User: The target is an SGNH hydrolase-type esterase domain-containing protein from Floccifex porci, possibly just one domain of it. The binder is an 85-residue minibinder.

Target sequence: MKKALVIGDSNTWGYDPRSYFGGKYKKTWVEYLEVHDWKFISNGINGRCLHDILDMKVYEPYDFIWICLGTNDILQYRKIENIIEDMKIILTHFENAGILCPPVIEIVEFKQKSIELNQEYMKLKVPCIPYEKVELCFDGIHFSESGHKQFASNINKILNKKL

Starting binder: MVYTKEEAGDVKTSLYSFIRYGLRKYKNDPELRELFLEYHKKYKDVITAGLSDDEEYRRLAKLSRELRAEVREILRRQRRRRRHH

Folding the sequences together gives this model.
Amino acid sequence: MKKALVIGDSNTWGYDPRSYFGGKYKKTWVEYLEVHDWKFISNGINGRCLHDILDMKVYEPYDFIWICLGTNDILQYRKIENIIEDMKIILTHFENAGILCPPVIEIVEFKQKSIELNQEYMKLKVPCIPYEKVELCFDGIHFSESGHKQFASNINKILNKKL
Amino acid sequence: MVYTKEEAGDVKTSLYSFIRYGLRKYKNDPELRELFLEYHKKYKDVITAGLSDDEEYRRLAKLSRELRAEVREILRRQRRRRRHH
């Protein structure tokens, strides 16, 4: 059984925006993953940007690291070129790492930039799982409960095909 | 020990999501709609101001407390003004 670490943000943490003060889903898309011979460990932090992990150290041995970040960078008006620069630096820190494209933000102001970021991610020379649209909550940012399941289902299809 | 990095991320996430909630839920309530629009602008001003993480957190936490308090006050006042009074 191989182990992969998933470094993510509030969507990996499982933030549930339906609660008045915010809540947490019982299961996230990471826990719904069913990929043959792989176990996935989540490391999600609310509000996490790429620059927050520039100095991150991972001491536990993982066979692979998936990075699912960028949403908060866009919400905080960071330029795509700077987000990509940070991602490139982060990817040099880990021997076996790839990008799991975050959901496209469904807020008019940010949607195009979200799409462009994922397009730039797919140009990088690392394993990259593209985003396929899933259900988001009213805030246009966070997965709904079914969105978590859909996101995992899409990833399962891609990763299990490579058997 | 005023805050942690995790607490700062929590406030930023929950405040913006709450603003989005309010703009959707109260779109037909002029008083509440105006309040959430005002705080949406305040939020944007804070996150684009180039502040240190520490100062940004303090301002966002203050905005969160103020907005939630104002929402409660408006809702309480609206209940008192219902047709039975």

What is the site like?

Reply: It is mostly loops, presenting the target's aromatic Tyr15, Tyr20, Phe21, Tyr77, Phe110 and Phe138, aliphatic Ile107 and Ile141, and polar Asn46, Glu109 and Asp139. Helical residues such as Asn72, Leu75 and Gln76 also contribute. All structures and binding outcomes here are computed, not measured.

User: Claim: the Y21G variant and the starting design are predicted to bind about equally. True or false?

Reply: False; the variant is predicted to bind better. The binder's Tyr21, in helix 1, rests against the target's Phe138, whereas glycine only grazes Phe138 and Asp139. Meanwhile, binder Arg24 gains a hydrogen bond to the Phe138 backbone, and binder Thr13 and Tyr16 settle against target Asn46 and Leu75, respectively. Removing the ring may let the helix seat more closely. This variant becomes the running best.

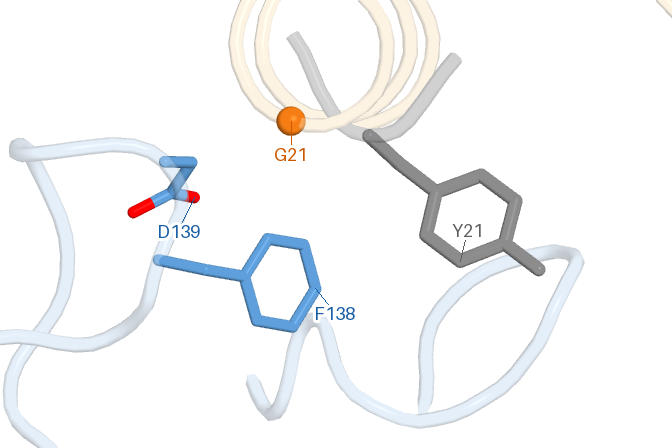
Y21G beside target Phe138 and Asp139, with the old side chain gray, the new one orange and target residues blue. Each close-up shows one of several predicted models, with close polar atoms joined by dashes; a bond that most other predictions lack is treated as absent in the text.

User: Say whether K12M with H40R hurts or helps predicted binding.

Reply: It hurts greatly. The binder's Lys12, in helix 1, lies against target Gln76, and His40, in helix 2, brushes target Tyr77 and Glu109. The variant has no reliable pose, and this pair alone cannot show which replacement is responsible.

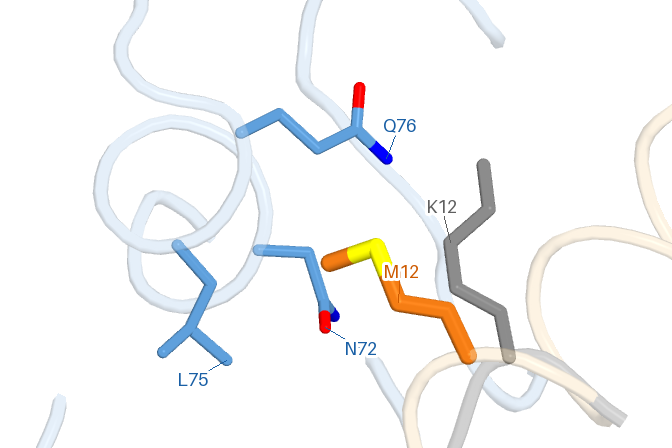
K12M with target Asn72, Leu75 and Gln76.

User: Tighter or looser predicted binding after Y16Q?

Reply: Neither, really. The binder's Tyr16, in helix 1, contacts target Leu75 and Ile141. Glutamine keeps only Leu75, but binder Arg20 gains a salt bridge to target Glu109, which may offset the loss. The running best keeps tyrosine.

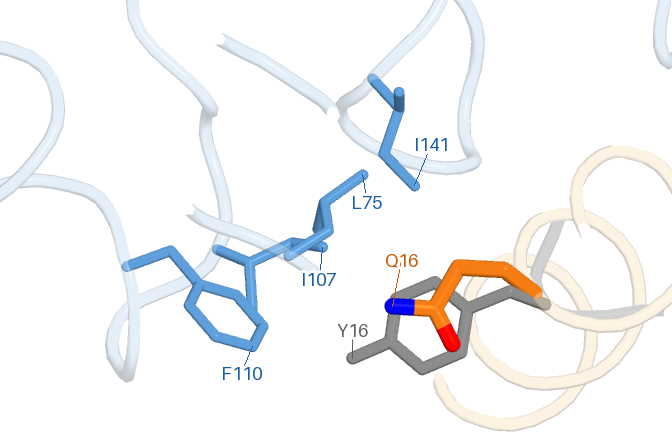
Y16Q among target Leu75, Ile107, Phe110 and Ile141.

User: Which direction does predicted binding move with H40R alone?

Reply: Sharply downward, with no dependable pose. This replacement is therefore enough to account for the earlier pair's result. The binder's His40 makes only glancing contact with target Tyr77 and Glu109, so the contacts do not explain the size of the drop. Perhaps a long, charged side chain fits poorly here.

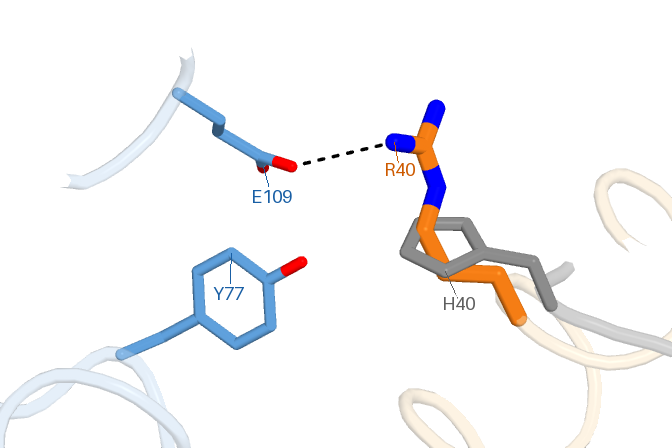
H40R near target Tyr77 and Glu109.

User: Claim: the S14A variant and the running best bind about equally in the predictions. True or false?

Reply: True, they are predicted to be about equal. Serine and alanine at this helix 1 position both sit against the target's Tyr15, suggesting that the hydroxyl adds little in this design. The running best retains Ser14.

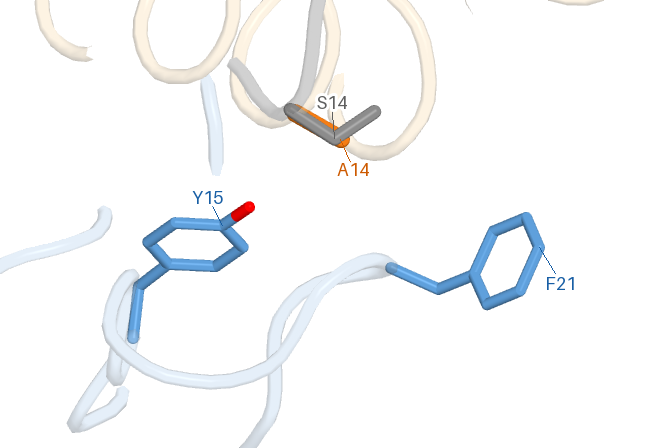
S14A beside target Tyr15 and Phe21.

User: Does Y16Q with R83G hurt or help predicted binding?

Reply: Neither. The binder's Gln16 again keeps target Leu75 and loses Ile141, while binder Arg20 pairs with target Glu109. Position 83, in helix 3, has no lasting target contact as arginine or glycine. Neither replacement is carried forward.

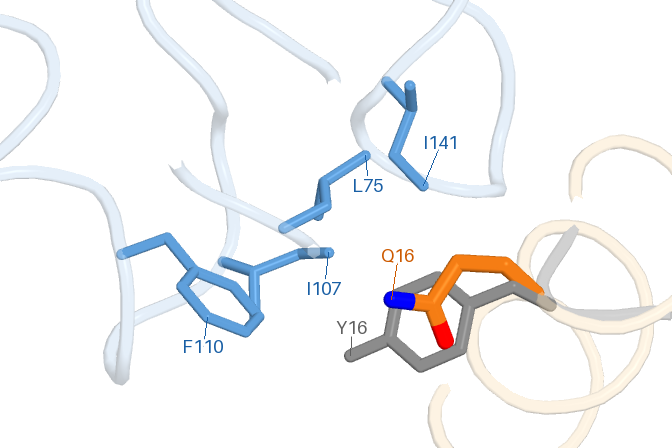
Y16Q with target Leu75, Ile107, Phe110 and Ile141.

User: Is binding expected to be tighter or looser after S17K with R20Y?

Reply: Much looser, in the prediction. In the running best's helix 1, Ser17 hydrogen-bonds to and nestles against target Asp139, while Arg20 lies on target Ile107 and Asp139. Lysine could in principle pair with aspartate, but the variant finds no convincing placement. The two replacements cannot be judged separately here.

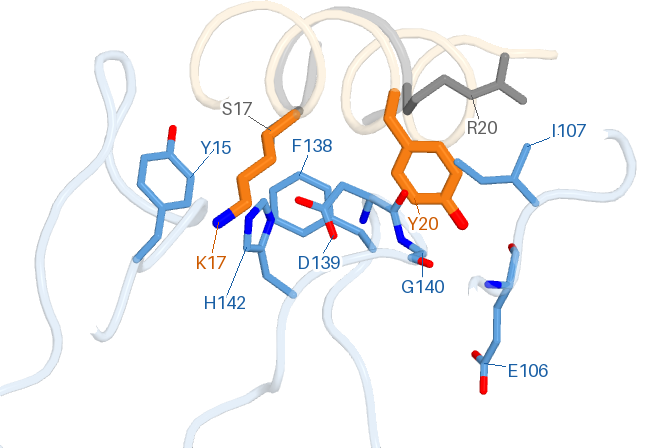
S17K and R20Y laid onto the earlier design's pose, with target residues including Ile107, Phe138 and Asp139.

User: Which way does computed binding move with S17N?

Reply: Far downward, leaving the pose uncertain. Asparagine can donate hydrogen bonds, but it is larger than serine and holds its donor farther out. The binder's contact with target Asp139 probably depends on a precise fit as well as polarity.

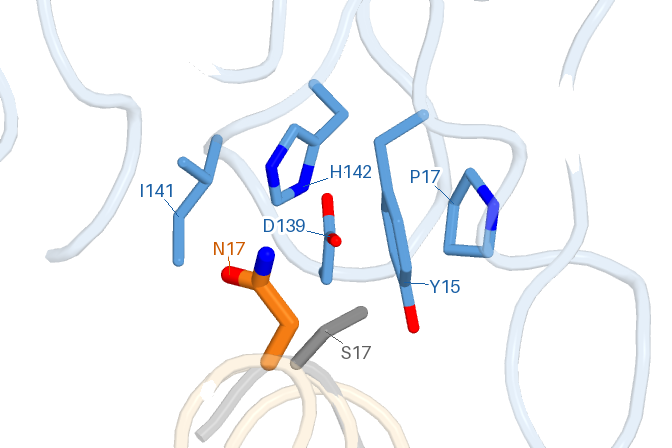
S17N laid onto the earlier design's pose, near target Tyr15, Asp139 and His142.

User: Claim: H40K with R72K leaves predicted binding about equal to the running best. True or false?

Reply: False; predicted binding is far worse. The binder's Lys40 forms a salt bridge with target Glu109, where histidine made only light contact. In helix 3, binder position 72 just skims target Tyr20 with either side chain. These contacts do not explain the loss, and neither replacement is isolated, although it echoes H40R. A new salt bridge need not improve a design.

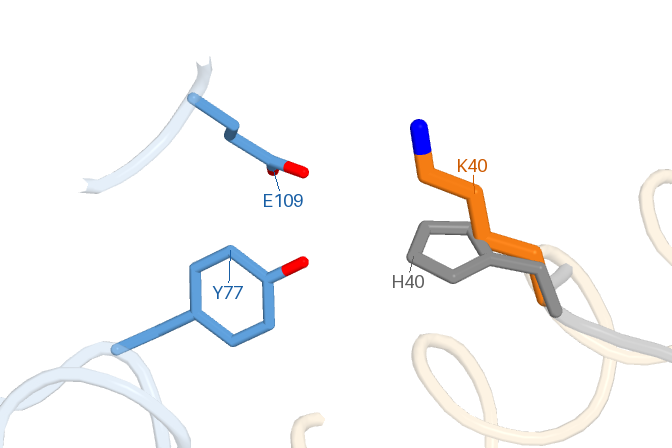
H40K beside target Tyr77 and Glu109.

User: Say whether D10A with R68F hurts or helps in the model.

Reply: It hurts predicted binding. In helix 1, alanine gives up the binder's Asp10 hydrogen bond to target Asn46, and binder Thr13 also loses its packing there. In helix 3, Phe68 keeps the binder's main-chain hydrogen bond and packing with target Tyr20, but loses arginine's bond to the Tyr20 backbone and its contact with target Phe21. Either set of losses could matter.

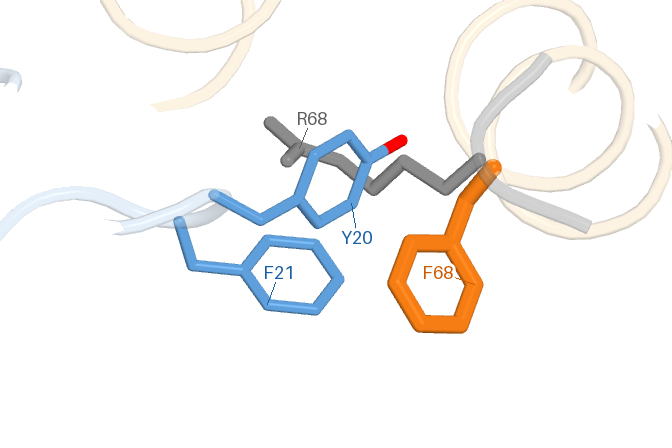
R68F against target Tyr20 and Phe21.

User: Tighter or looser predicted binding after S17A?

Reply: Far looser, with no trustworthy pose. Alanine is small but lacks the hydroxyl through which the binder's Ser17 bonds to target Asp139. Together with S17N, this suggests the position needs both compactness and a well-placed donor.

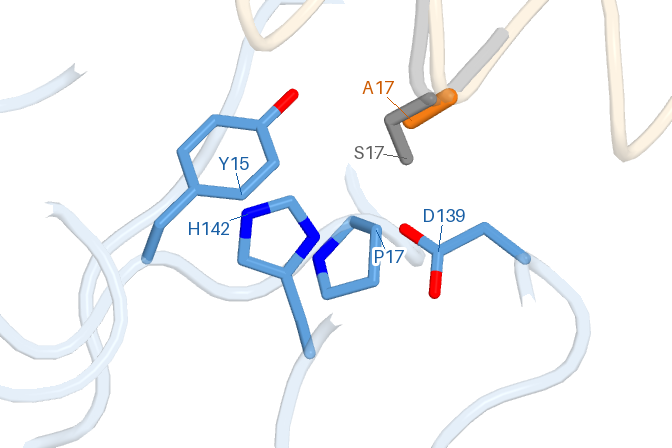
S17A with target Tyr15, Pro17, Asp139 and His142.

User: Which direction does modelled binding take with I47S?

Reply: Steeply downward, and the binder has no well-defined placement. Its Ile47, in helix 2, leans on the target's Tyr77. Small, polar serine presumably cannot supply the hydrophobic surface that suits that ring.

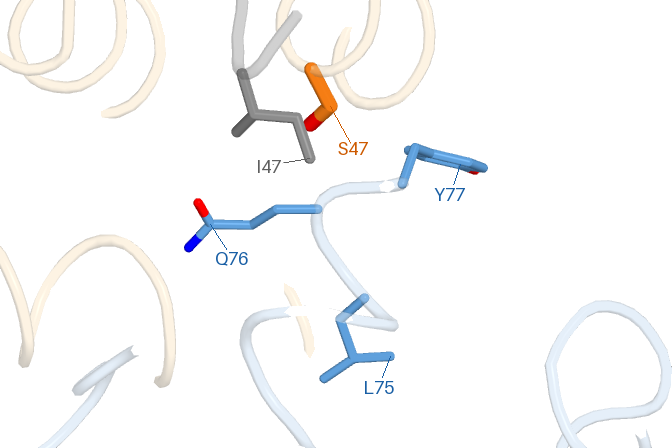
I47S near target Leu75, Gln76 and Tyr77.

User: Claim: the variant with D10S and K44F is predicted to match the running best. True or false?

Reply: False; it is predicted to bind far worse and lacks a credible pose. The binder's Asp10 bonds to target Asn46, and Lys44, in helix 2, lies along target Tyr77. Serine may be too short for the first contact, or phenylalanine too rigid for the second; the pair does not distinguish these possibilities.

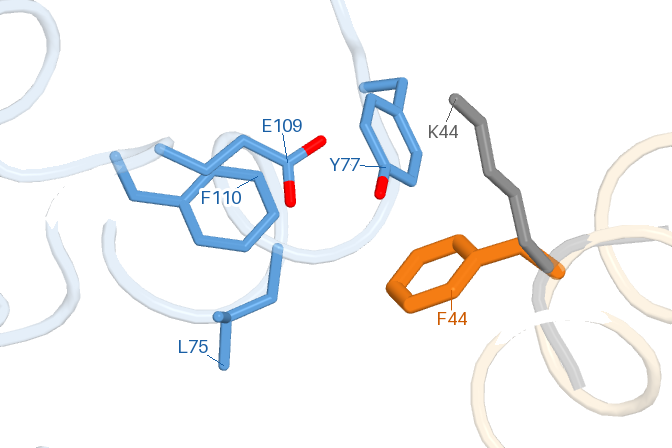
K44F laid onto the earlier design's pose, with target Leu75, Tyr77, Glu109 and Phe110.

User: Does K12M with R20F hurt or help computed binding?

Reply: It helps greatly. The binder's Met12 rests on target Gln76, as lysine did. Phe20 keeps arginine's contact with target Ile107 and trades Asp139 for Phe110 and Ile141, a hydrophobic patch well suited to an aromatic ring.

Binder Tyr16 also gains packing and a hydrogen bond with target Asn72, while binder Ser14 leaves target Tyr15 and bonds to the target's Phe21 backbone. Filling the patch is a plausible explanation, but neither replacement appears alone, so the credit belongs to the pair. Both join Y21G in the running best.

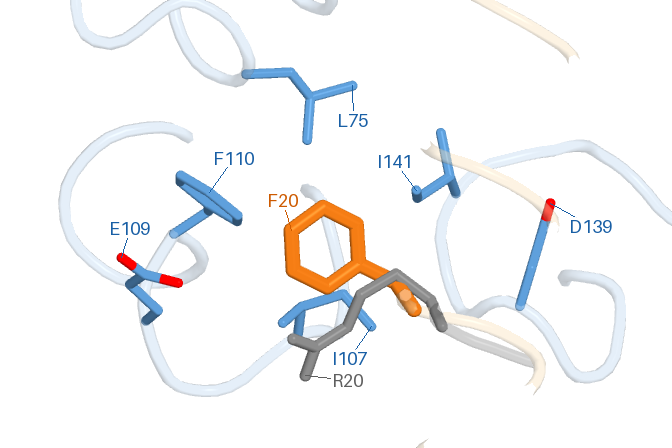
R20F among target residues including Ile107, Phe110, Asp139 and Ile141.

User: Is predicted binding tighter or looser after S17L?

Reply: Much looser, without a reliable pose. Leucine cannot make the binder's Ser17 hydrogen bond to target Asp139, and it puts nonpolar bulk beside a charge. That fits the apparent need for a small donor here.

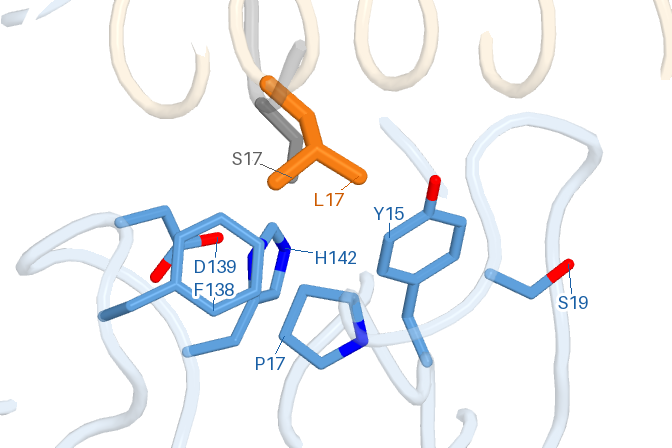
S17L near target Tyr15, Phe138, Asp139 and His142.

User: Which direction does predicted binding move with R68F alone?

Reply: Nowhere; it stays about flat. The binder's Phe68 preserves the backbone-mediated hydrogen bonding with target Tyr20 and the packing on Tyr20 and Phe21. Binder Thr13 loses its contact with target Asn46, and binder Ser14 its bond to Phe21, at little apparent cost. This casts suspicion on D10A in the earlier pair, though the rest of the binder has since changed. Arg68 stays.

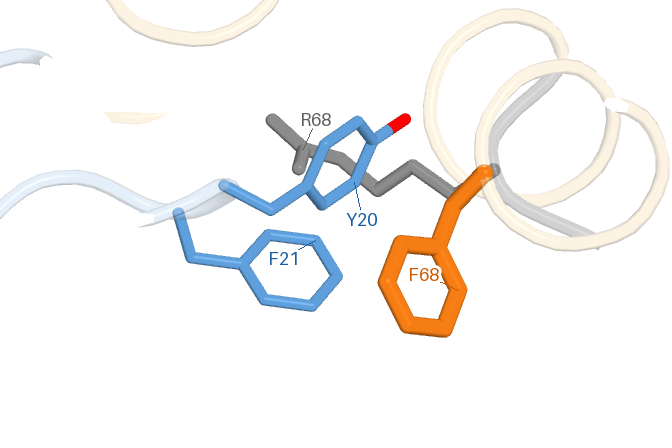
R68F beside target Tyr20 and Phe21.

User: Which design is best overall?

Reply: The one combining K12M, R20F and Y21G. It has a confidently modelled interface and is predicted to bind far better than the start.

Final binder: MVYTKEEAGDVMTSLYSFIFGGLRKYKNDPELRELFLEYHKKYKDVITAGLSDDEEYRRLAKLSRELRAEVREILRRQRRRRRHH

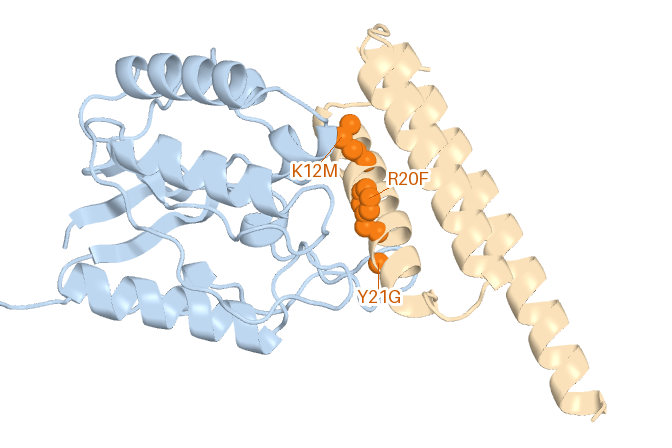
The whole final complex, with the target pale blue, the binder pale orange and side chains that differ from the start as orange spheres.

User: What does this target want from a binder?

Reply: In helix 1, the predictions favor serine at 17 to bond with target Asp139, and glycine over tyrosine at 21, beside target Phe138. They also favor phenylalanine at 20, against target Ile107, Phe110 and Ile141, together with methionine at 12, on target Gln76. Keeping Asp10 for target Asn46 looks prudent, though that evidence comes from paired replacements.

In helix 2, they favor hydrophobic Ile47 against target Tyr77, and His40, which in the final design hydrogen-bonds to target Tyr77 and Glu109. Binder positions 14, 16 and 68 look more forgiving, accepting alanine, glutamine and phenylalanine, respectively, in the designs where each appears alone.

The predictions argue against enlarging Ser17 or removing its hydroxyl, putting a small polar residue at 47, or placing a long positive side chain at 40, even with an acidic partner nearby.